# A nanobody against a SiaC family domain

A tyrosine in a surface loop marks this site on the SiaC family regulatory phosphoprotein domain-containing protein from Bacteroidota. Around it lie helices and loops rich in acidic residues.

Target sequence: MDVINIQGTDDTPSVILDKASGKFEISGRSLPEDVNMFYEPILDWIDLYSEDPNDRTEFSFKLEYFNTASSKIILDILLKLEEIMEKGKEVVIKWHYHEDEEDMLEAGEEYADIVEIPFDYVLYND

Starting nanobody: EVQLQASGGGFVQPGGSLRLSCAASGADLSSYNAGWFRQAPGKEREFVSAITGGSSNRHYYADSVKGRFTISRDNSKNTVYLQMNSLRAEDTATYYCAWEEGFRPVGGKEYWGQGTQVTVSS

Backbone model:
């Protein structure tokens, strides 16, 4: 599979999707004006990946800020990853948060209540 | 009904200062994240600054405005401010404020102001 390696900006996150290395990470800020255009290649990549996934997928979110439109897309990503579990493969979400950021931790817990994927909450340092 | 009133735009010379305000009425938005965005003609809207609500109190700035702009909020007035110092021609844009129900997976609300024009010119 092709590797996704998008460098982040002030408005858009960094994205690394690499099946061979097992690195799956979305980090930075997610405030794209056209959220569907930014995330469409990412969602398409995950759909293709789900046809022959790794035995274990650790998918990391390291977002310091995201808008309402991105919140909905994050849920879409999680639902696609949940389909991988339905094929009998292991998925875990690594939800990163800063110690001063209770609302980011709470967001991860809200997503975890909606989907059936286990979440691992990871405190990150500045 | 939630209504946003943005104000404080205008004409200013390079190096000058302006203070934008965005007051919300119709609900208590103290838990909402608030932000400023801008759009010049023919360009995409871009992020300028944001401040989280509730107990977080984190501040975010686009690289192009760091050190020149300061975001703040006054929850007793339901208002977010953007202090803009050392203004440059490239800061010319319509500035929009937004209040967003922070990080909600489903059903999060967002409110947008009508915008206020900032023009930096000699």
């Amino acid at each position: 599979m092709d590797v996704i390696n998008i460098q982040g900006t002030d408005d858009t996150p960094s994205v690394i999707l690499d099946k061979a290395s097992g690195k799956f990470e979305i980090s930075g800020r997610s405030l794209p004006e056209d959220v569907n255009m930014f995330y469409e290649p990412i969602l398409d990549w995950i759909d293709l990946y789900s046809e022959d996934p790794n035995d274990r997928t650790e998918f990391s979110f390291k977002l310091e800020y995201f808008n309402t439109a991105s919140s909905k897309i994050i849920l879409d990503i999680l639902l696609k990853l949940e389909e991988i579990m339905e094929k009998g493969k292991e998925v875990v979400i690594k939800w990163h948060y800063h110690e001063d950021e209770e609302d980011m931790l709470e967001a991860g817990e809200e997503y975890a209540d909606i989907v059936e994927i286990p979440f691992d909450y990871v405190l990150y340092n500045d | 009904e939630v209504q946003l009133q943005a104000s404080g735009g205008g004409f200013v010379q390079p190096g000058g200062s302006l203070r934008l305000s965005c007051a919300a009425s119709g609900a208590d938005l103290s838990s909402y994240n608030a932000g400023w965005f801008r759009q010049a003609p023919g360009k995409e809207r871009e992020f300028v600054s944001a401040i989280t609500g509730g107990s977080s109190n984190r501040h975010y700035y686009a690289d192009s405005v760091k050190g020149r702009f300061t975001i703040s909020r006054d929850n007793s007035k339901n208002t977010v401010y953007l202090q803009m110092n050392s203004l440059r021609a490239e800061d010319t844009a319509t500035y929009y404020c937004a209040w967003e129900e922070g990080f909600r997976p489903v059903g999060g609300k967002e409110y947008w102001g009508q915008g206020t024009q900032v023009t930096v010119s000699s």

All structures and outcomes here were computed by prediction and may not match real binding. Numbering is sequential along each chain, without an antibody scheme. Each variant was compared with the baseline, the best design up to that point.

## Tyr65 and its surroundings

The first variant, Ser56→Asn/Lys109→Ile, replaced a CDR2 serine that grazed the target's Asp100, Glu101 and Asp103, and a CDR3 lysine that brushed its Thr68. Predicted affinity was higher, and the pair entered the baseline. Asn56 lay against Asp100 and hydrogen-bonded to its backbone, while Ile109 made no lasting contact. The longer amide may have helped, but neither substitution was tested alone.

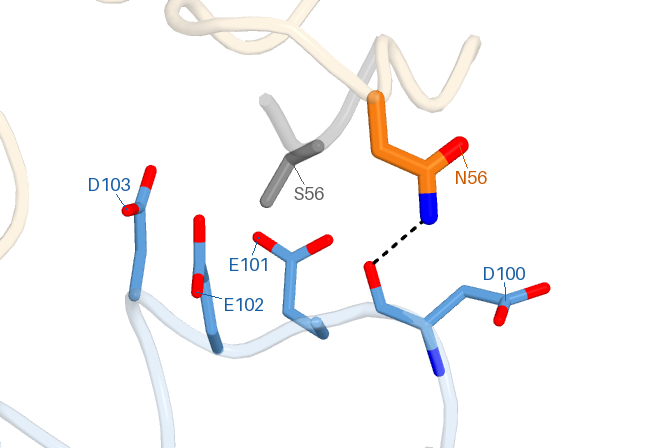
Ser56→Asn beside target residues Asp100 to Asp103, with the old side chain gray, the new one orange and the target's residues blue. Here and below, any dashes link polar atoms that lie close in one sampled model; the text goes by what most predictions agree on, which may be fewer bonds.

Asn33→Trp/Glu100→Trp altered two polar nanobody residues. Asn33, in CDR1, rested on the target's Tyr65; Glu100, in CDR3, touched Asn67 and hydrogen-bonded to Tyr65 and the Thr68 backbone. The predicted loss was large, and the complex could not be placed reliably. Two indole rings probably crowded the area while removing a useful hydrogen-bond acceptor.

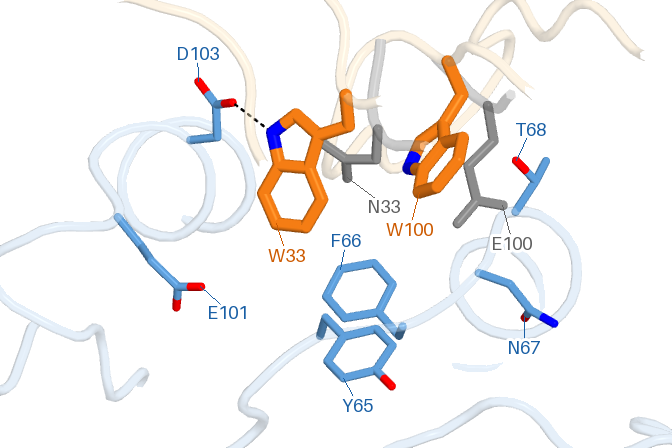
Asn33→Trp/Glu100→Trp near the target's Tyr65, Phe66, Asn67 and Thr68.

Asn33→Trp/Gly108→Ser again replaced the asparagine on target Tyr65, together with a CDR3 glycine at the edge of Thr68. Predicted binding was sharply reduced, with no dependable binding geometry. The shared Trp33 was a reasonable suspect, although Ser108 could also have contributed.

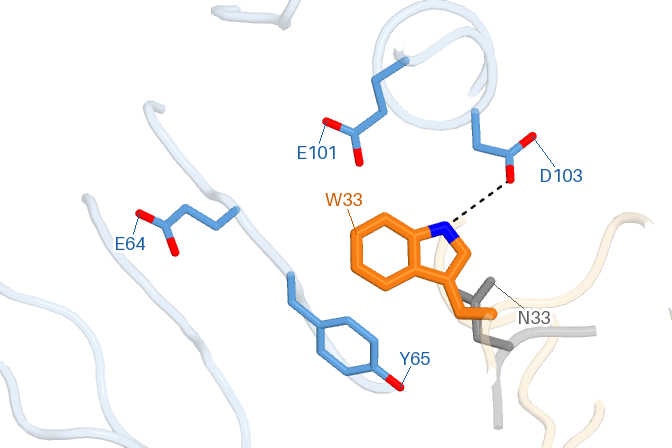
Asn33→Trp near the target's Glu64, Tyr65, Glu101 and Asp103.

Pro105→Trp/Gly108→His paired a change at the same glycine with replacement of the CDR3 proline nestled against the target's helical Glu110, Tyr111 and Ile114. The modelled interface deteriorated severely, and its arrangement became uncertain. Proline restricts a backbone and glycine permits unusual turns, so losing both may have reshaped the loop.

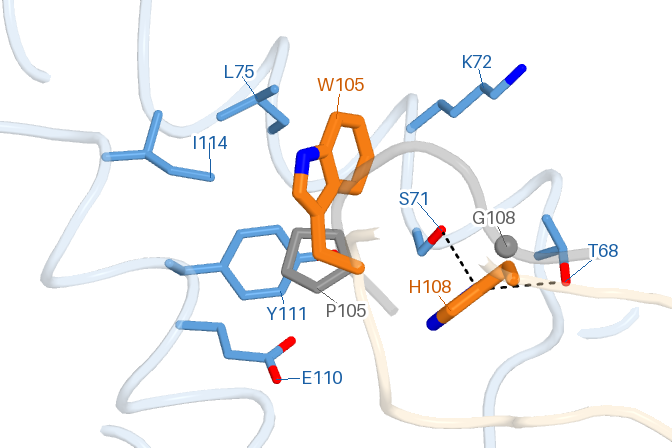
Pro105→Trp/Gly108→His with target residues including Thr68, Glu110, Tyr111 and Ile114.

## CDR2 and the acidic patch

Arg58→Tyr/Gly108→Phe put aromatic rings in place of the glycine near target Thr68 and a CDR2 arginine that formed a salt bridge with target Glu101. Predicted affinity was much lower, and no convincing complex emerged. Either ring might have been too bulky for its position.

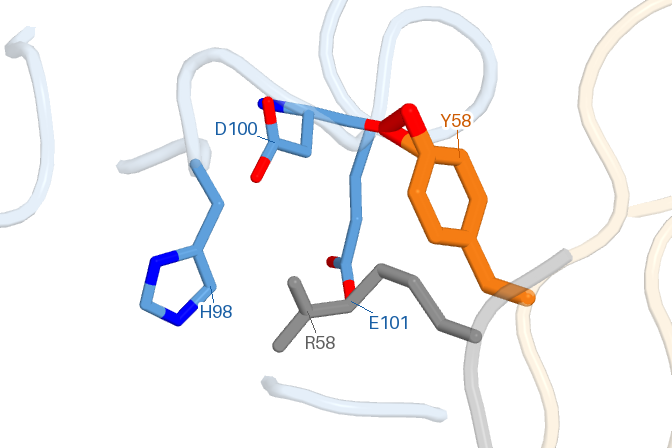
Arg58→Tyr beside the target's His98, Asp100 and Glu101.

Arg58→Pro changed that salt-bridging arginine alone. The modelled interface improved, and this variant became the baseline. Pro58 still touched Glu101, while nanobody Thr52 gained a hydrogen bond to that glutamate and the Gly54 backbone gained one to target Asp103. Asn56 lost its bond to Asp100. The compact, rigid proline probably let CDR2 settle differently against the acidic patch, outweighing the lost charge pair.

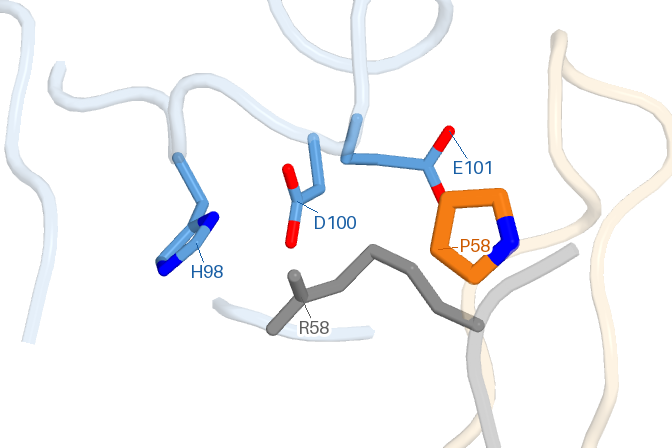
Arg58→Pro with the target's His98, Asp100 and Glu101.

## The aromatic pocket and neighbouring contacts

Phe103→Trp enlarged the CDR3 ring seated among the target's Tyr65, Phe66, Glu101, Asp103, Met104 and Ala107. A large predicted loss followed. Trp103 kept most of those neighbours and hydrogen-bonded to the Phe66 backbone, but nanobody Glu100 lost its hydrogen bonds to Tyr65 and Thr68. In this setting, accommodating the indole apparently disturbed the adjacent polar contacts.

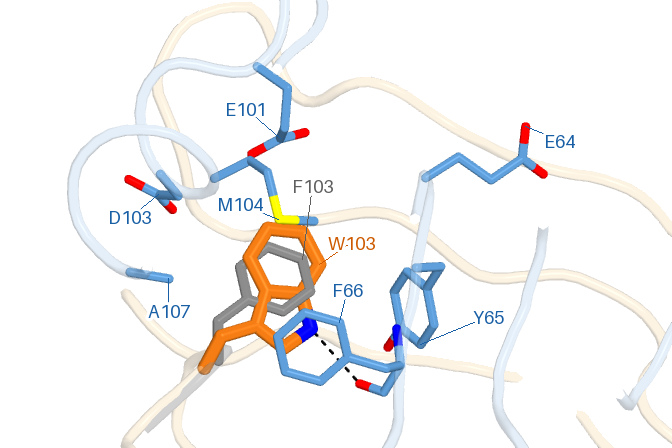
Phe103→Trp among target residues including Tyr65, Phe66, Met104 and Ala107.

Pro58→Lys/Phe103→Asn replaced both that pocket-filling ring and the proline against target Glu101. Predicted binding fell steeply, leaving the nanobody's position unresolved. A small amide would fill a partly hydrophobic pocket poorly, though the cost of losing Pro58 could not be separated out.

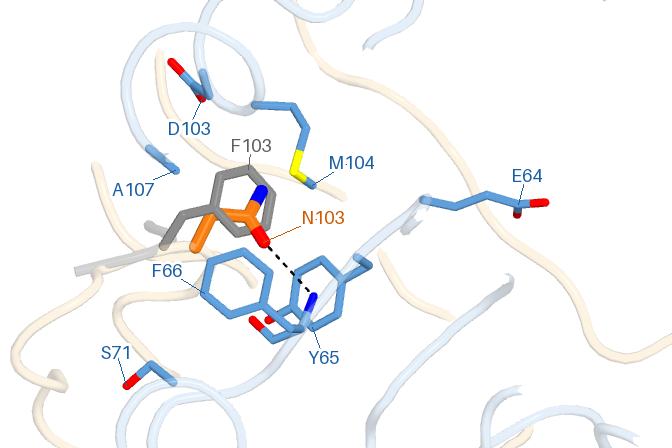
Phe103→Asn with the target's Tyr65, Phe66, Met104 and Ala107.

Gly53→Leu added a side chain where CDR2 only skimmed target Asp103. Predicted affinity was lower. Leu53 remained peripheral, and although nanobody Ser55 gained a backbone bond to Asp100, the hydrogen bonds from Gly54 to Asp103 and from Glu100 to Thr68 disappeared. Leucine likely shifted the turn while offering little to an acidic neighbour.

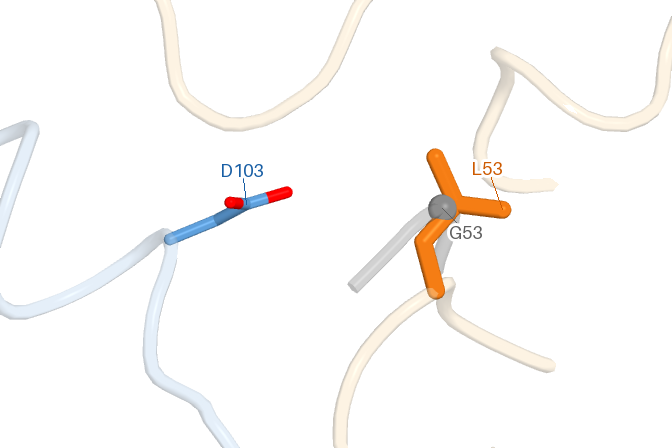
Gly53→Leu next to the target's Asp103.

In Ser55→Asn/Pro105→Leu, the original serine hydrogen-bonded to target Glu102, and the proline lay against Glu110, Tyr111 and Ile114. The modelled interface deteriorated markedly. Leu105 kept the proline's partners, but Asn55 merely brushed Asp100, and Gly54 lost its bond to Asp103. Weaker CDR2 contacts, a looser CDR3, or both could have been responsible.

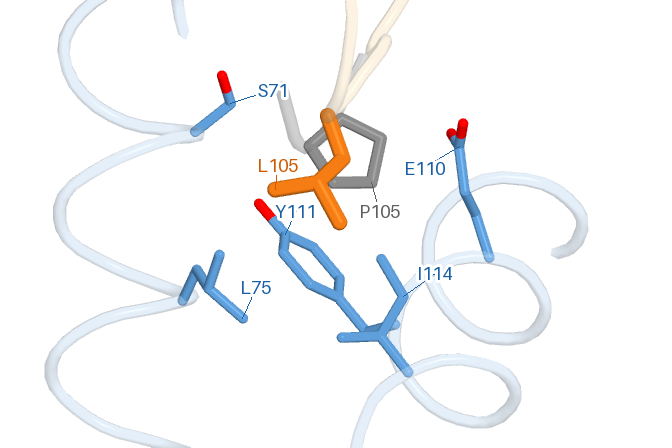
Pro105→Leu against the target's Glu110, Tyr111 and Ile114.

Thr52→Arg/Arg104→Leu exchanged a CDR2 threonine, which touched target Tyr65 and hydrogen-bonded to Glu101, and a CDR3 arginine, which paired with Glu110 and bonded through its backbone to Ser71. Predicted binding was greatly reduced. Arg52 formed salt bridges with Glu101 and Asp103, yet Leu104 hardly reached the target and the Gly54 bond was lost. The new charge pairs apparently could not offset the contacts given up.

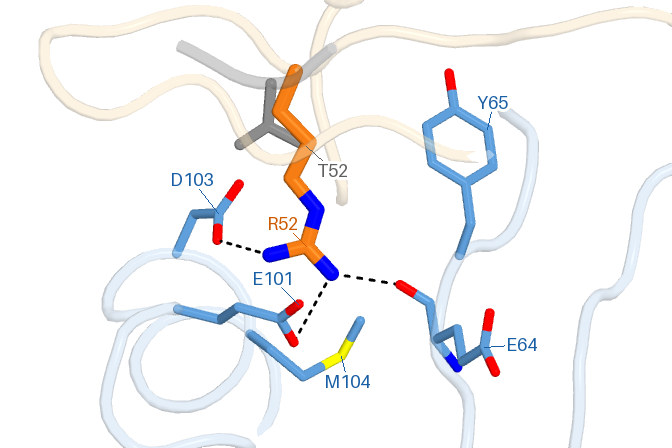
Thr52→Arg near the target's Glu64, Tyr65, Glu101 and Asp103.

Thr52→Ser/Phe103→Trp trimmed the threonine touching target Tyr65 and Glu101 while enlarging the ring beside Tyr65, Phe66 and Met104. The result was a predicted gain, and both substitutions were carried forward. Ser52 kept the Glu101 hydrogen bond but no longer leaned on Tyr65, and Trp103 bonded to the Phe66 backbone. Nanobody Glu100 lost its bond to Tyr65 but this time held on to Thr68.

Trp103 alone had fared badly on the same baseline, so Ser52 made the difference. Removing threonine's methyl group plausibly gave the larger ring room to settle. Serine was not tested with Phe103.

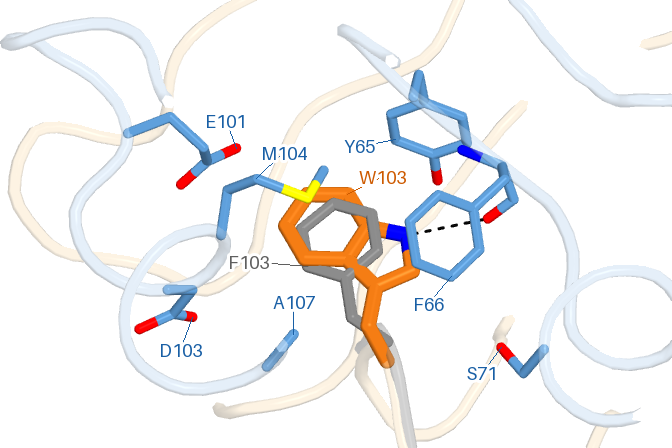
Phe103→Trp amid the target's Tyr65, Phe66, Glu101, Asp103 and Met104.

## The pocket and its rim

Asn33→Arg lengthened the CDR1 side chain resting on target Tyr65 and made it positive. Predicted affinity dropped substantially. Arg33 still touched Tyr65, but Gly54 lost its bond to Asp103, and nanobody Glu100 lost contact with Asn67 and the Thr68 backbone. Together with the tryptophan variants, this suggested little room for bulk at position 33.

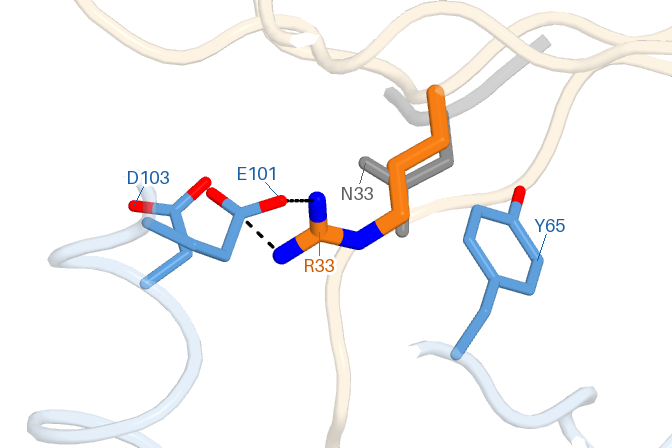
Asn33→Arg beside the target's Tyr65, Glu101 and Asp103.

Ser52→Gly/Val106→Met removed the hydroxyl bonded to target Glu101 and extended a CDR3 valine that lightly touched Leu75 and Ile114. There was a large predicted loss. Gly52 made no stable contact, Met106 stayed marginal, and Trp103 drew away from Glu101. Position 52 probably needed a hydroxyl as well as small size, although methionine may have shared the blame.

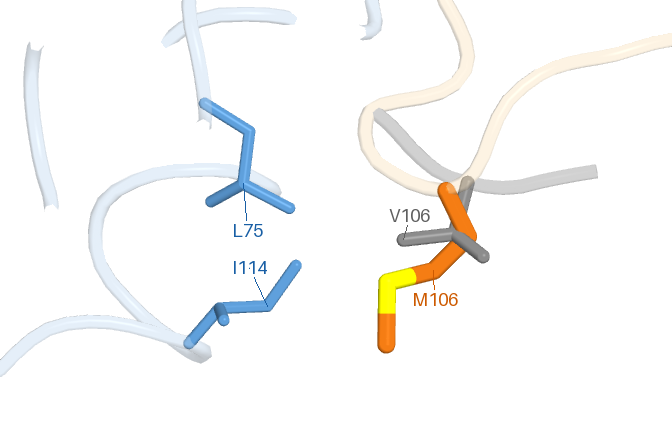
Val106→Met near the target's Leu75 and Ile114.

Gly54→Ala/Gly108→Ser gave side chains to two nanobody glycines, one bonded through its backbone to target Asp103 and the other just reaching Thr68. The modelled interface deteriorated greatly. Ala54 kept the bond, and both new residues sat more closely against their partners, so the contacts did not explain the result. Backbone strain was one possibility.

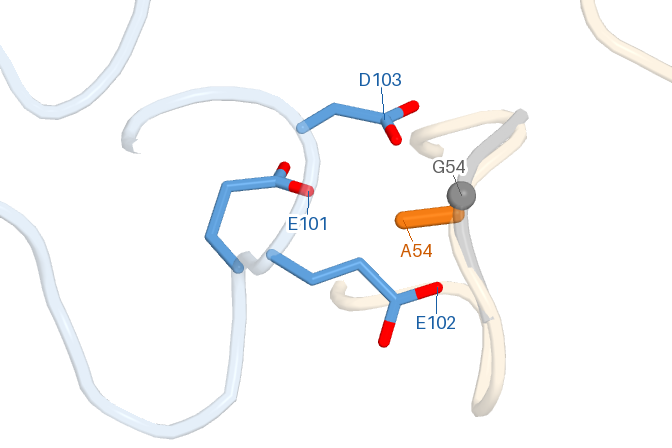
Gly54→Ala beside the target's Glu101, Glu102 and Asp103.

Ser55→Met/Ile109→Leu changed a serine that now only grazed target Asp100 and Glu102, and an isoleucine at the fringe of Thr68. Predicted binding was essentially unchanged, and the baseline stayed. Met55 remained peripheral and Leu109 made no persistent contact, which suggested that neither position contributed much in this design.

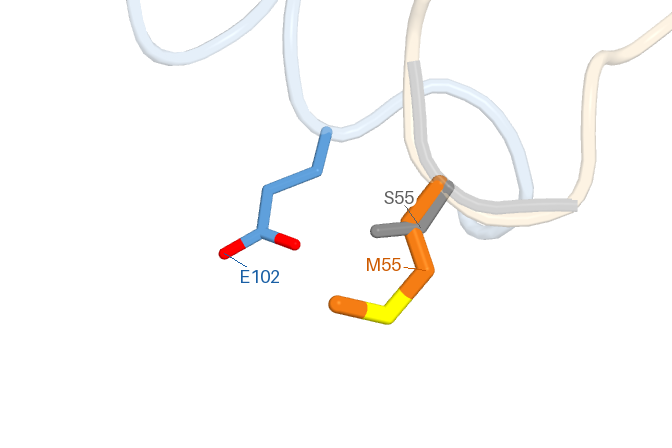
Ser55→Met near the target's Glu102.

Trp103→Arg replaced the indole that was lodged among the target's Tyr65, Phe66, Glu101, Asp103 and Met104 and bonded to the Phe66 backbone. Predicted affinity was far lower, and no trustworthy arrangement was found. Despite the nearby acids, a flexible, charged chain was probably a poor substitute for a broad aromatic surface.

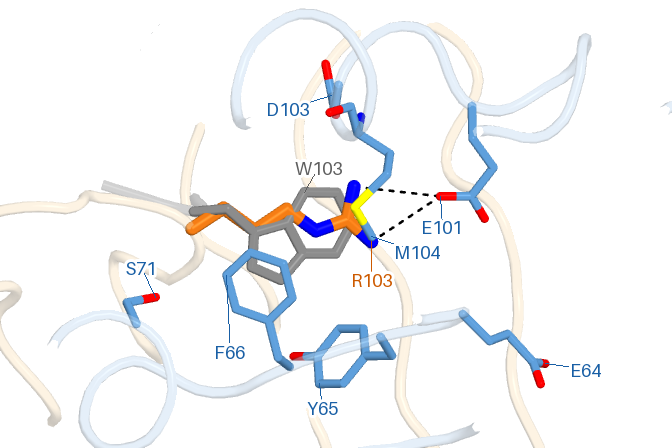
Trp103→Arg among target residues including Tyr65, Phe66, Asp103 and Met104.

## The whole interface

The best design overall carried Thr52→Ser/Ser56→Asn/Arg58→Pro/Phe103→Trp/Lys109→Ile. Its modelled interface was greatly improved over the start and was predicted with confidence.

Final nanobody: EVQLQASGGGFVQPGGSLRLSCAASGADLSSYNAGWFRQAPGKEREFVSAISGGSNNPHYYADSVKGRFTISRDNSKNTVYLQMNSLRAEDTATYYCAWEEGWRPVGGIEYWGQGTQVTVSS

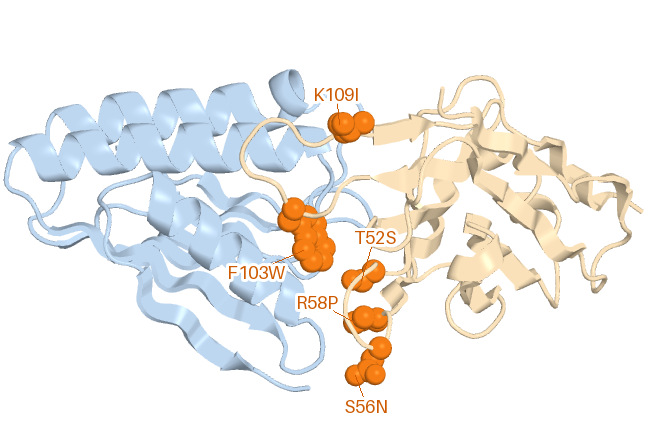
The final complex, with the target pale blue, the nanobody pale orange and side chains that differ from the start as orange spheres.

The predictions favored an aromatic residue at nanobody position 103, against the target's Tyr65, Phe66 and Met104, with tryptophan preferred only alongside Ser52. Around it they favored a compact Asn33 on Tyr65 and an acidic Glu100 hydrogen-bonded to Thr68. At the target's acidic patch, they favored a small hydroxyl at 52 and proline at 58, both meeting Glu101, with the Gly54 backbone bonded to Asp103.

Nanobody Pro105 covered the target's Glu110, Tyr111 and Ile114, while framework residues Phe37, Phe47 and Tyr60 extended the interface over Leu31, Arg29 and Tyr65. The framework was never varied, and the case for keeping Pro105, Glu100, Gly54 and Gly108 rested on paired substitutions. Positions 55 and 109 appeared more permissive.

The predictions argued against bulk at nanobody position 33, replacing the loop glycines, losing the ring at 103, and adding positive charge simply because the target is acidic.